Q: An aspartate sits beside an isoleucine in one loop of the target, a charge at the edge of a largely hydrophobic site. The protein is a SLAP domain-containing protein from Brochothrix, possibly just one domain of it, and the binder is an 84-residue minibinder.

The target sequence is: MDWMDYPDTLSADELLEQLNQANIKDFKGYLLFNAYHFQAKLVSIYHALQASDTIVLDLYNPNTDTGEDLLIAMTIDGDYIIEQNKTTLVVPVSLEAVQVERYPYPAVVFLKAYTAKKITSTILADV

The binder starts as: SKYTPEEYRELVEELKEEVDKFDIPEELRKDLLEALQEAKEEGEPKLLMRHVMLVFIKHGLVSDPAFDAIRNFLIDRIQAFLRQ

Folding the sequences together gives this model.
Amino acid sequence: MDWMDYPDTLSADELLEQLNQANIKDFKGYLLFNAYHFQAKLVSIYHALQASDTIVLDLYNPNTDTGEDLLIAMTIDGDYIIEQNKTTLVVPVSLEAVQVERYPYPAVVFLKAYTAKKITSTILADV
Amino acid sequence: SKYTPEEYRELVEELKEEVDKFDIPEELRKDLLEALQEAKEEGEPKLLMRHVMLVFIKHGLVSDPAFDAIRNFLIDRIQAFLRQ
């Protein structure tokens, strides 16, 4: 995949721009890269996660600017991949905060690991 | 909380009725209605989104802002159902 050659230091915004410039719209028809049309949903996703509420998530405060957080992809099942503070969140379609998975690296590194089948997720399919 | 099979079938019929009201190309409408009917017969709410999204992929409309209204309606309504 083309993103295997992207620098590990690529920001979420730069990742999305590279995917857009390369006309890469999906990974195997499963991950849909549509960040520019999905960003309006990020605040509502965070509101829903906080409403299902475990303090343990300490996610985003929905009453402030989303800042540099970006929605990277949605799966065909409605799950989300989000970059927050150089970490990657995998959010289930049910939007239940206790089921959110956090990976300690940015989205570009996550995508490379996922492509290499190094991610074990209860949310994402192994494609 | 949990939903029943009847609640799921009612959701799918609601979605079909709303799809029929949108001003969209007939081939997209036909495919959406067929996908919703297949999802209803399958009876698995966790797979409903997949049935819908595969239609938007087929028509190349995942990113098309002209279809934001119907696409977001379907996504939002399904998520609200699953979240209950």

How do they meet?

A: All structures and outcomes here come from computer prediction, and none from experiment. The binder's third helix lies against the target's Leu32, Met74, Ile76, Asp77 and Gly78. Its fourth helix reaches Lys41, Ala48, Met74, Tyr80 and Val93.

Q: The binder's Val62, in a loop, grazes the target's Leu32. What does V62G do?

A: The mutant ranks level with the starting design, which stays. Glycine makes no lasting contact, so that light touch seems to contribute little.

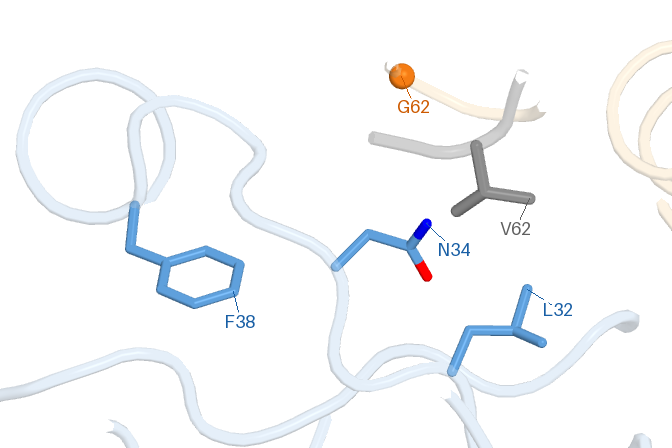
V62G is shown near the target's Leu32, Asn34 and Phe38, with old side chains gray, new ones orange and target residues blue. Throughout, dashed lines are the polar contacts of just the one model drawn; the description keeps to bonds found in a majority of the models.

Q: In the binder's third helix, Arg50 lies against the target's Ile76 and Asp77, with a backbone hydrogen bond to the first and a salt bridge to the second. What about R50T?

A: It is expected to hurt badly, and the binder can no longer be placed reliably. Threonine is short and neutral, so it probably cannot replace the reach or the charge.

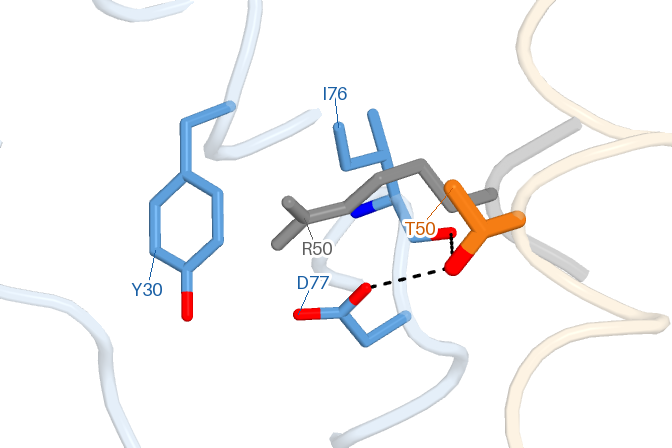
R50T is shown with the target's Tyr30, Ile76 and Asp77.

Q: R50D/L82M changes that arginine along with the fourth helix's Leu82, which rests on the target's Val93. How does it fare?

A: It ranks far lower, with no dependable binding arrangement. Aspartate would put a negative charge near the target's Asp77, a plausible cause, though the methionine's share is unknown.

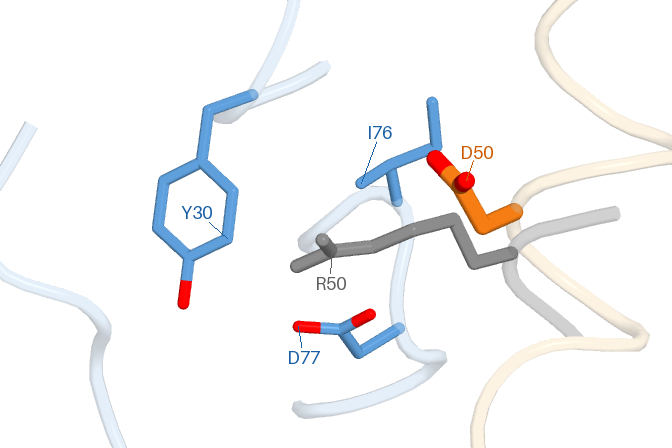
R50D is shown near the target's Tyr30, Ile76 and Asp77.

Q: And R50A/I57Y? Besides the arginine, it replaces the third helix's Ile57, which touches the target's Leu32.

A: This mutant greatly underperforms in silico, and its position on the target is uncertain. Losing the arginine could explain that, so little can be concluded about tyrosine.

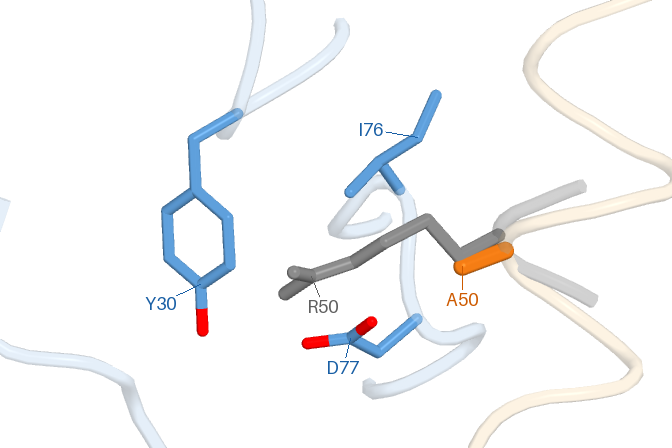
R50A is shown beside the target's Tyr30, Ile76 and Asp77.

Q: The binder's Met53, one turn past Arg50, nestles against the target's Met74 and Ile76. What happens with M53A?

A: It ranks far lower and yields no trustworthy complex. Alanine probably leaves a gap between hydrophobic surfaces that the methionine fills.

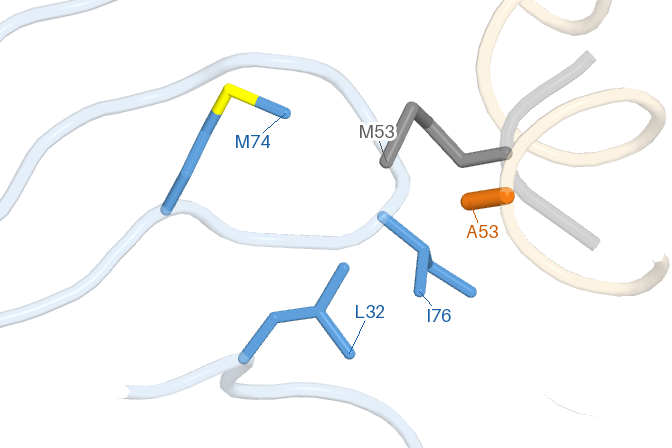
M53A is shown with the target's Leu32, Met74 and Ile76.

Q: S63W/R71P changes the binder's Ser63, a loop residue brushing the target's Asn34 and His37, and Arg71, which makes no stable contact from the fourth helix. What is the result?

A: The mutant outperforms the start in silico and becomes the best design so far. Trp63 hydrogen-bonds to the backbone of the target's Leu32 and Phe33, and lies against Phe33, Asn34, Tyr36, Phe38, Leu71, Ala73 and Met74. Pro71 stays clear of the target.

Elsewhere, the binder's Pro65 meets the target's Phe38 and its Asn72 hydrogen-bonds to the target's Lys41, while Arg50 loses its backbone bond. Burying a large ring in an aromatic patch is a likely benefit, but this mutant cannot separate the substitutions.

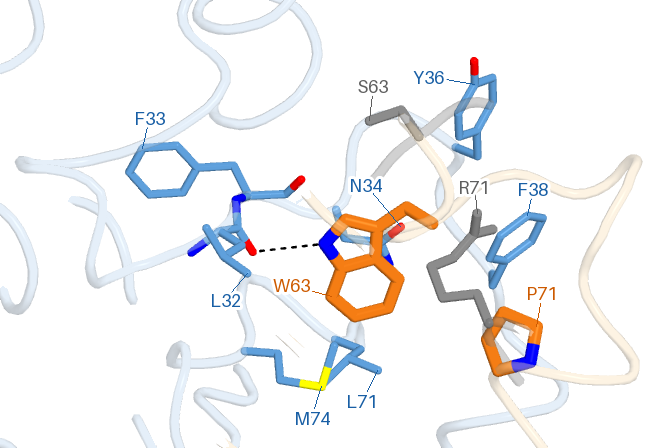
S63W/R71P is shown with the target's Leu32, Phe33, Asn34, Tyr36, Phe38, Leu71 and Met74.

Q: D76S/R83L alters the binder's fourth helix. Asp76 now only skims the target's Lys41, and Arg83 skims Ala48, Ser52, Ser94, Leu95 and Glu96. How does that compare?

A: It ranks lower than the best design so far. Ser76 makes no lasting contact, while Leu83 settles against the target's Ser52 and Glu96. Leucine may suit those polar neighbors poorly, though either lost charge could matter.

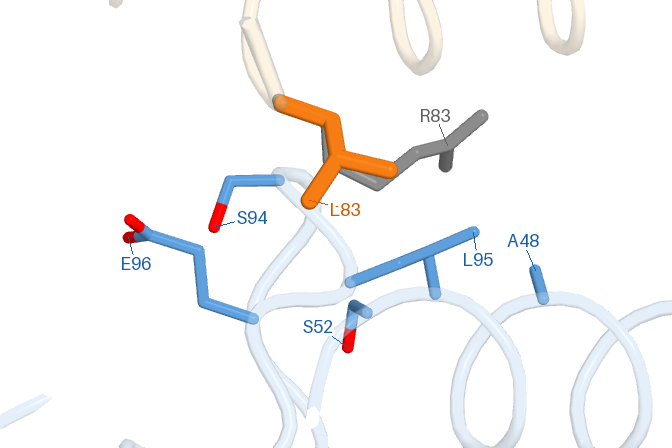
R83L is shown among the target's Ala48, Ser52, Ser94, Leu95 and Glu96.

Q: What about K2R/D76V? The binder's Lys2, near its amino terminus, lightly touches the target's Glu96, as its Asp76 does Lys41.

A: The ranking is essentially unchanged, and neither substitution is kept. Arg2 forms a salt bridge with Glu96, Val76 has no stable partner, and the target's Lys41 trades its hydrogen bond with the binder's Asn72 for contact with Trp63. Gains and losses may cancel, or all may be minor.

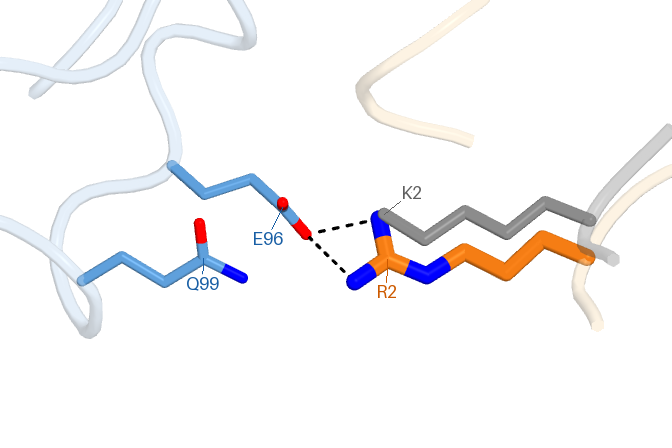
K2R is shown near the target's Glu96 and Gln99.

Q: K2Q/P65G changes that lysine again, together with the binder's loop residue Pro65, which sits against the target's Tyr36 and Phe38. Does it matter?

A: It is expected to make little difference and is not carried forward. Neither new residue holds a contact, and the target's Leu32 now meets the binder's Trp63 instead of Met53. The proline's packing appears dispensable here.

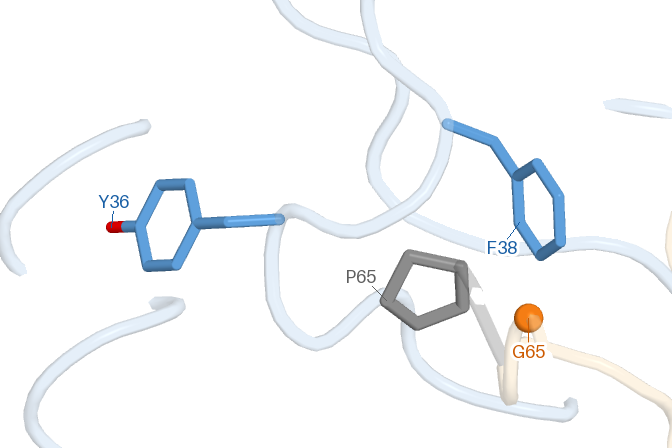
P65G is shown beside the target's Tyr36 and Phe38.

Q: The binder's Met49, in the third helix, touches the target's Asp77 and Val93, while Arg50 still rests on Ile76 and pairs with Asp77. What does M49A/R50A do?

A: It ranks far lower, with no reliable placement. Trimming both side chains probably removes much of the hold on that target loop, but Met49's own importance remains unresolved.

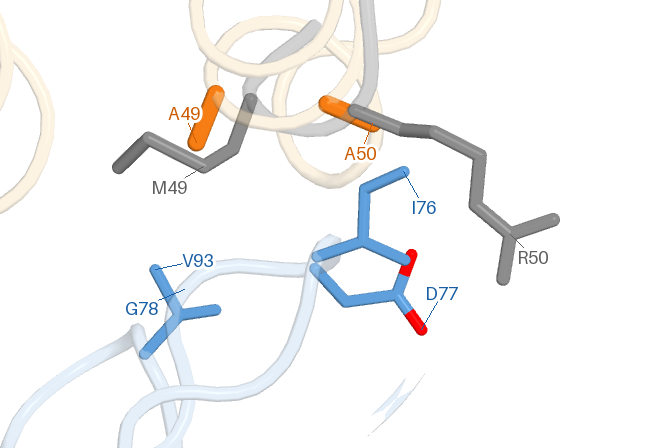
M49A/R50A is shown with the target's Ile76, Asp77, Gly78 and Val93.

Q: R50I alone puts a hydrophobic side chain where the arginine meets the target's Ile76 and Asp77. What follows?

A: The mutant underperforms by a wide margin in silico, and no convincing complex emerges. Isoleucine cannot form a salt bridge, which suggests that hydrophobic character alone is insufficient here.

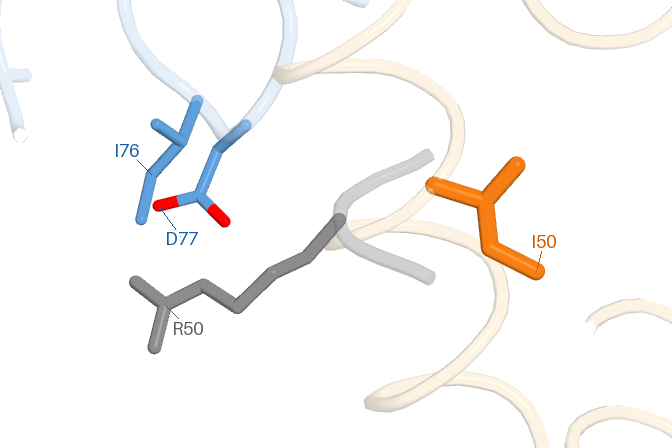
R50I is overlaid on the earlier design's pose, beside the target's Ile76 and Asp77.

Q: The binder's Met53 currently contacts the target's Leu32, Met74 and Ile76. How does M53I fare?

A: It is expected to help, and this mutant becomes the best design so far. Ile53 keeps Met74 and Ile76 but gives up Leu32, so added contacts do not explain the gain. A stiffer, branched side chain may fill the space with less flexibility to lose on binding.

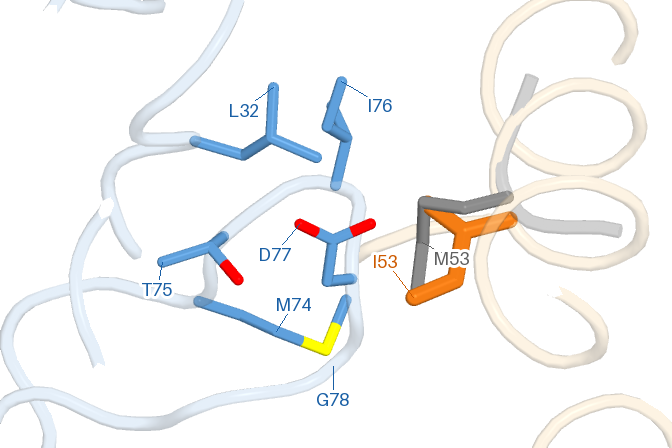
M53I is shown with the target's Leu32 and the stretch from Met74 to Gly78.

Q: I57V shortens the binder residue one turn further along, which leans on the target's Leu32. What comes of it?

A: It ranks about the same, so Ile57 stays for now. Valine still reaches Leu32, and the binder's Leu54 comes against the target's Ile76. Either branched side chain seems adequate.

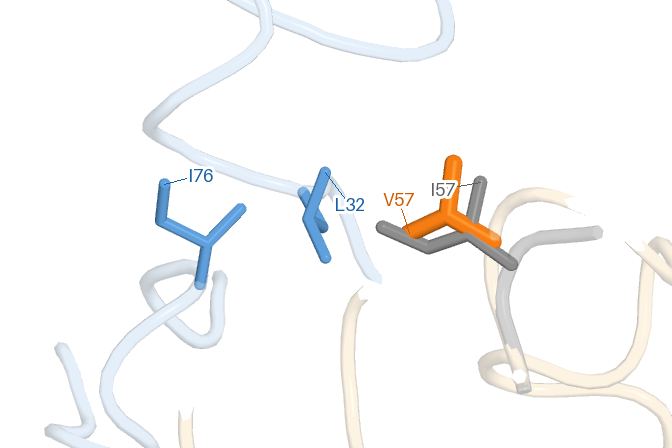
I57V is shown near the target's Leu32 and Ile76.

Q: In L47K/Q79E, the binder's Leu47, in the third helix, has no regular partner on the target. Gln79, in the fourth, hydrogen-bonds to the target's Tyr80 and touches Val93 and Leu95. What is predicted?

A: The mutant performs comparably in silico and is set aside. Lys47 finds no partner either. Glu79 keeps the glutamine's contacts and adds a salt bridge to the target's Lys41, whose benefit may be offset by the cost of drawing charges out of water.

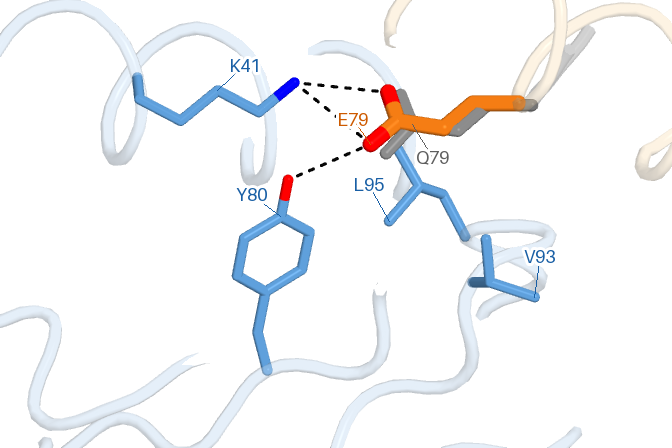
Q79E is shown with the target's Lys41, Tyr80, Val93 and Leu95.

Q: Q37E/Q79E pairs the same change at Gln79 with one at the binder's Gln37, which makes no stable contact from the second helix. How does this pair rank?

A: It ranks level too, and nothing is kept. Glu37 stays off the target, Glu79 again pairs with the target's Lys41, and the binder's Trp63 loses the target's Tyr36. With either companion substitution, the extra salt bridge brings no evident gain.

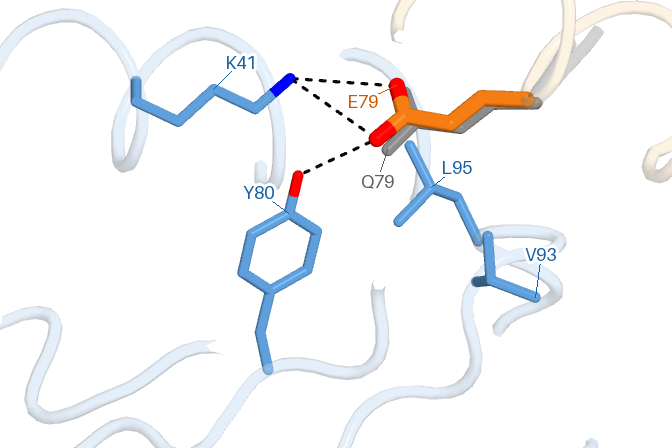
Q79E is shown among the target's Lys41, Tyr80, Val93 and Leu95.

Q: I57V/P71R shortens the binder's Ile57, against the target's Leu32, and restores arginine in place of Pro71, which has no target contact. What happens?

A: It ranks higher and becomes the best design so far. Val57 retains Leu32, and Arg71 has no stable contact. The binder's Leu54 meets the target's Ile76, while Trp63 gains Ala35 but loses Phe38 and its hydrogen bond to Leu32.

Since I57V alone is neutral, the restored arginine appears to make the difference, at least alongside valine. Proline lacks a backbone amide hydrogen and may strain the fourth helix. This also points to Trp63 as the source of the earlier S63W/R71P gain.

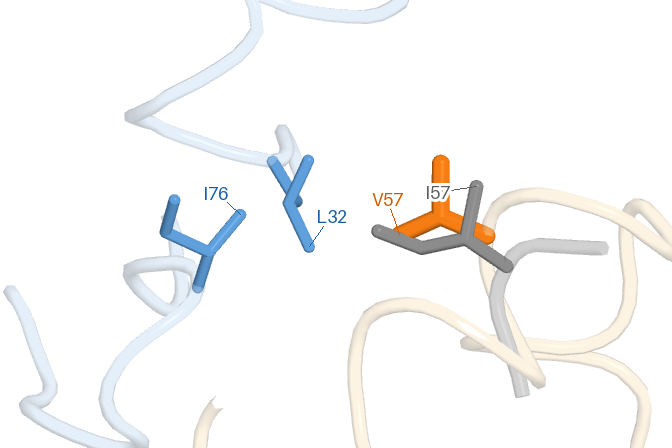
I57V is shown beside the target's Leu32 and Ile76.

Q: R50S/I53T replaces the binder's Arg50, against the target's Ile76 and Asp77, and Ile53, against Met74 and Ile76. What is the effect?

A: It is expected to hurt considerably. Both new residues touch Ile76, but the salt bridge to Asp77 and position 53's contact with Met74 disappear. The binder's Trp63 and Asp68 pick up the target's Phe38, apparently too little to compensate. The blame cannot be divided between the substitutions.

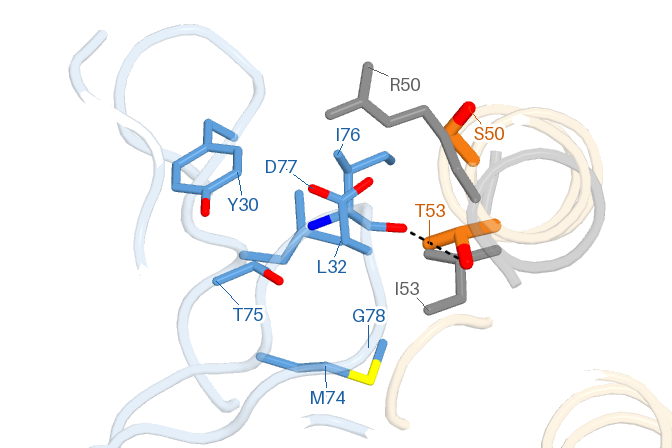
R50S/I53T is shown with the target's Tyr30, Leu32 and the stretch from Met74 to Gly78.

Q: What about I53F/P65E? The binder's Ile53 lies on the target's Met74 and Ile76, and its Pro65 on Tyr36 and Phe38.

A: The mutant ranks far lower. Phe53 keeps the same partners, but Glu65 only grazes the target's His37, and the binder's Trp63 shifts from the target's Tyr36 and Leu71 toward His37 and Phe38. The phenyl ring may be too bulky, or glutamate may unsettle the loop beside the aromatic patch.

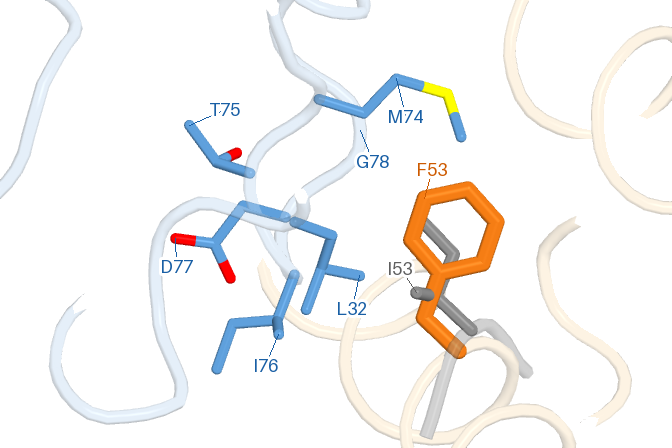
I53F is shown near the target's Leu32 and the stretch from Met74 to Gly78.

Q: Which design is best overall?

A: The one carrying M53I/I57V/S63W, with position 71 back at its original arginine. It ranks far higher than the start, and its interface is predicted with confidence.

Its sequence is: SKYTPEEYRELVEELKEEVDKFDIPEELRKDLLEALQEAKEEGEPKLLMRHVILVFVKHGLVWDPAFDAIRNFLIDRIQAFLRQ

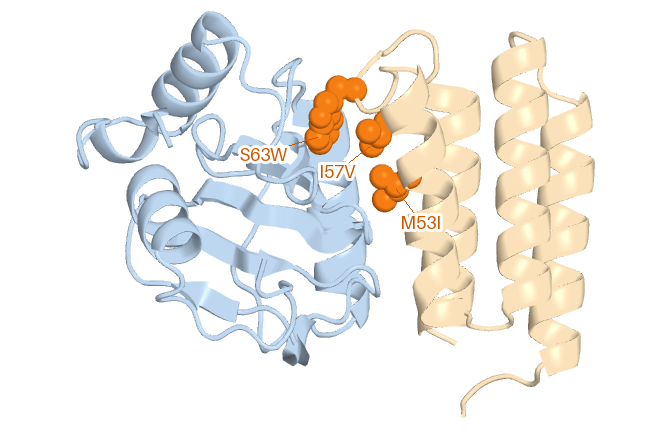
The whole final complex is shown with the target pale blue, the binder pale orange and side chains that differ from the start as orange spheres.

Q: What does this target want from a binder?

A: The predictions favor arginine at binder position 50, lying along the target's Ile76 and pairing with Asp77. At 53 they favor a medium hydrophobic side chain against Met74 and Ile76, with isoleucine ahead of methionine. At 63 they favor tryptophan, covering the patch around the target's Phe33, Tyr36, Leu71 and Met74 and hydrogen-bonding to its backbone.

Valine or isoleucine at binder position 57 suits the target's Leu32, and glutamine or glutamate at 79 suits its Tyr80. The binder's Met49, Leu54, Ile75 and Leu82 add hydrophobic packing, though none is varied alone.

The predictions argue against replacing Arg50, shrinking position 53 to alanine or keeping proline at 71, and against the pairs I53F/P65E and D76S/R83L. Extra salt bridges to the target's Lys41 or Glu96 show no clear predicted benefit.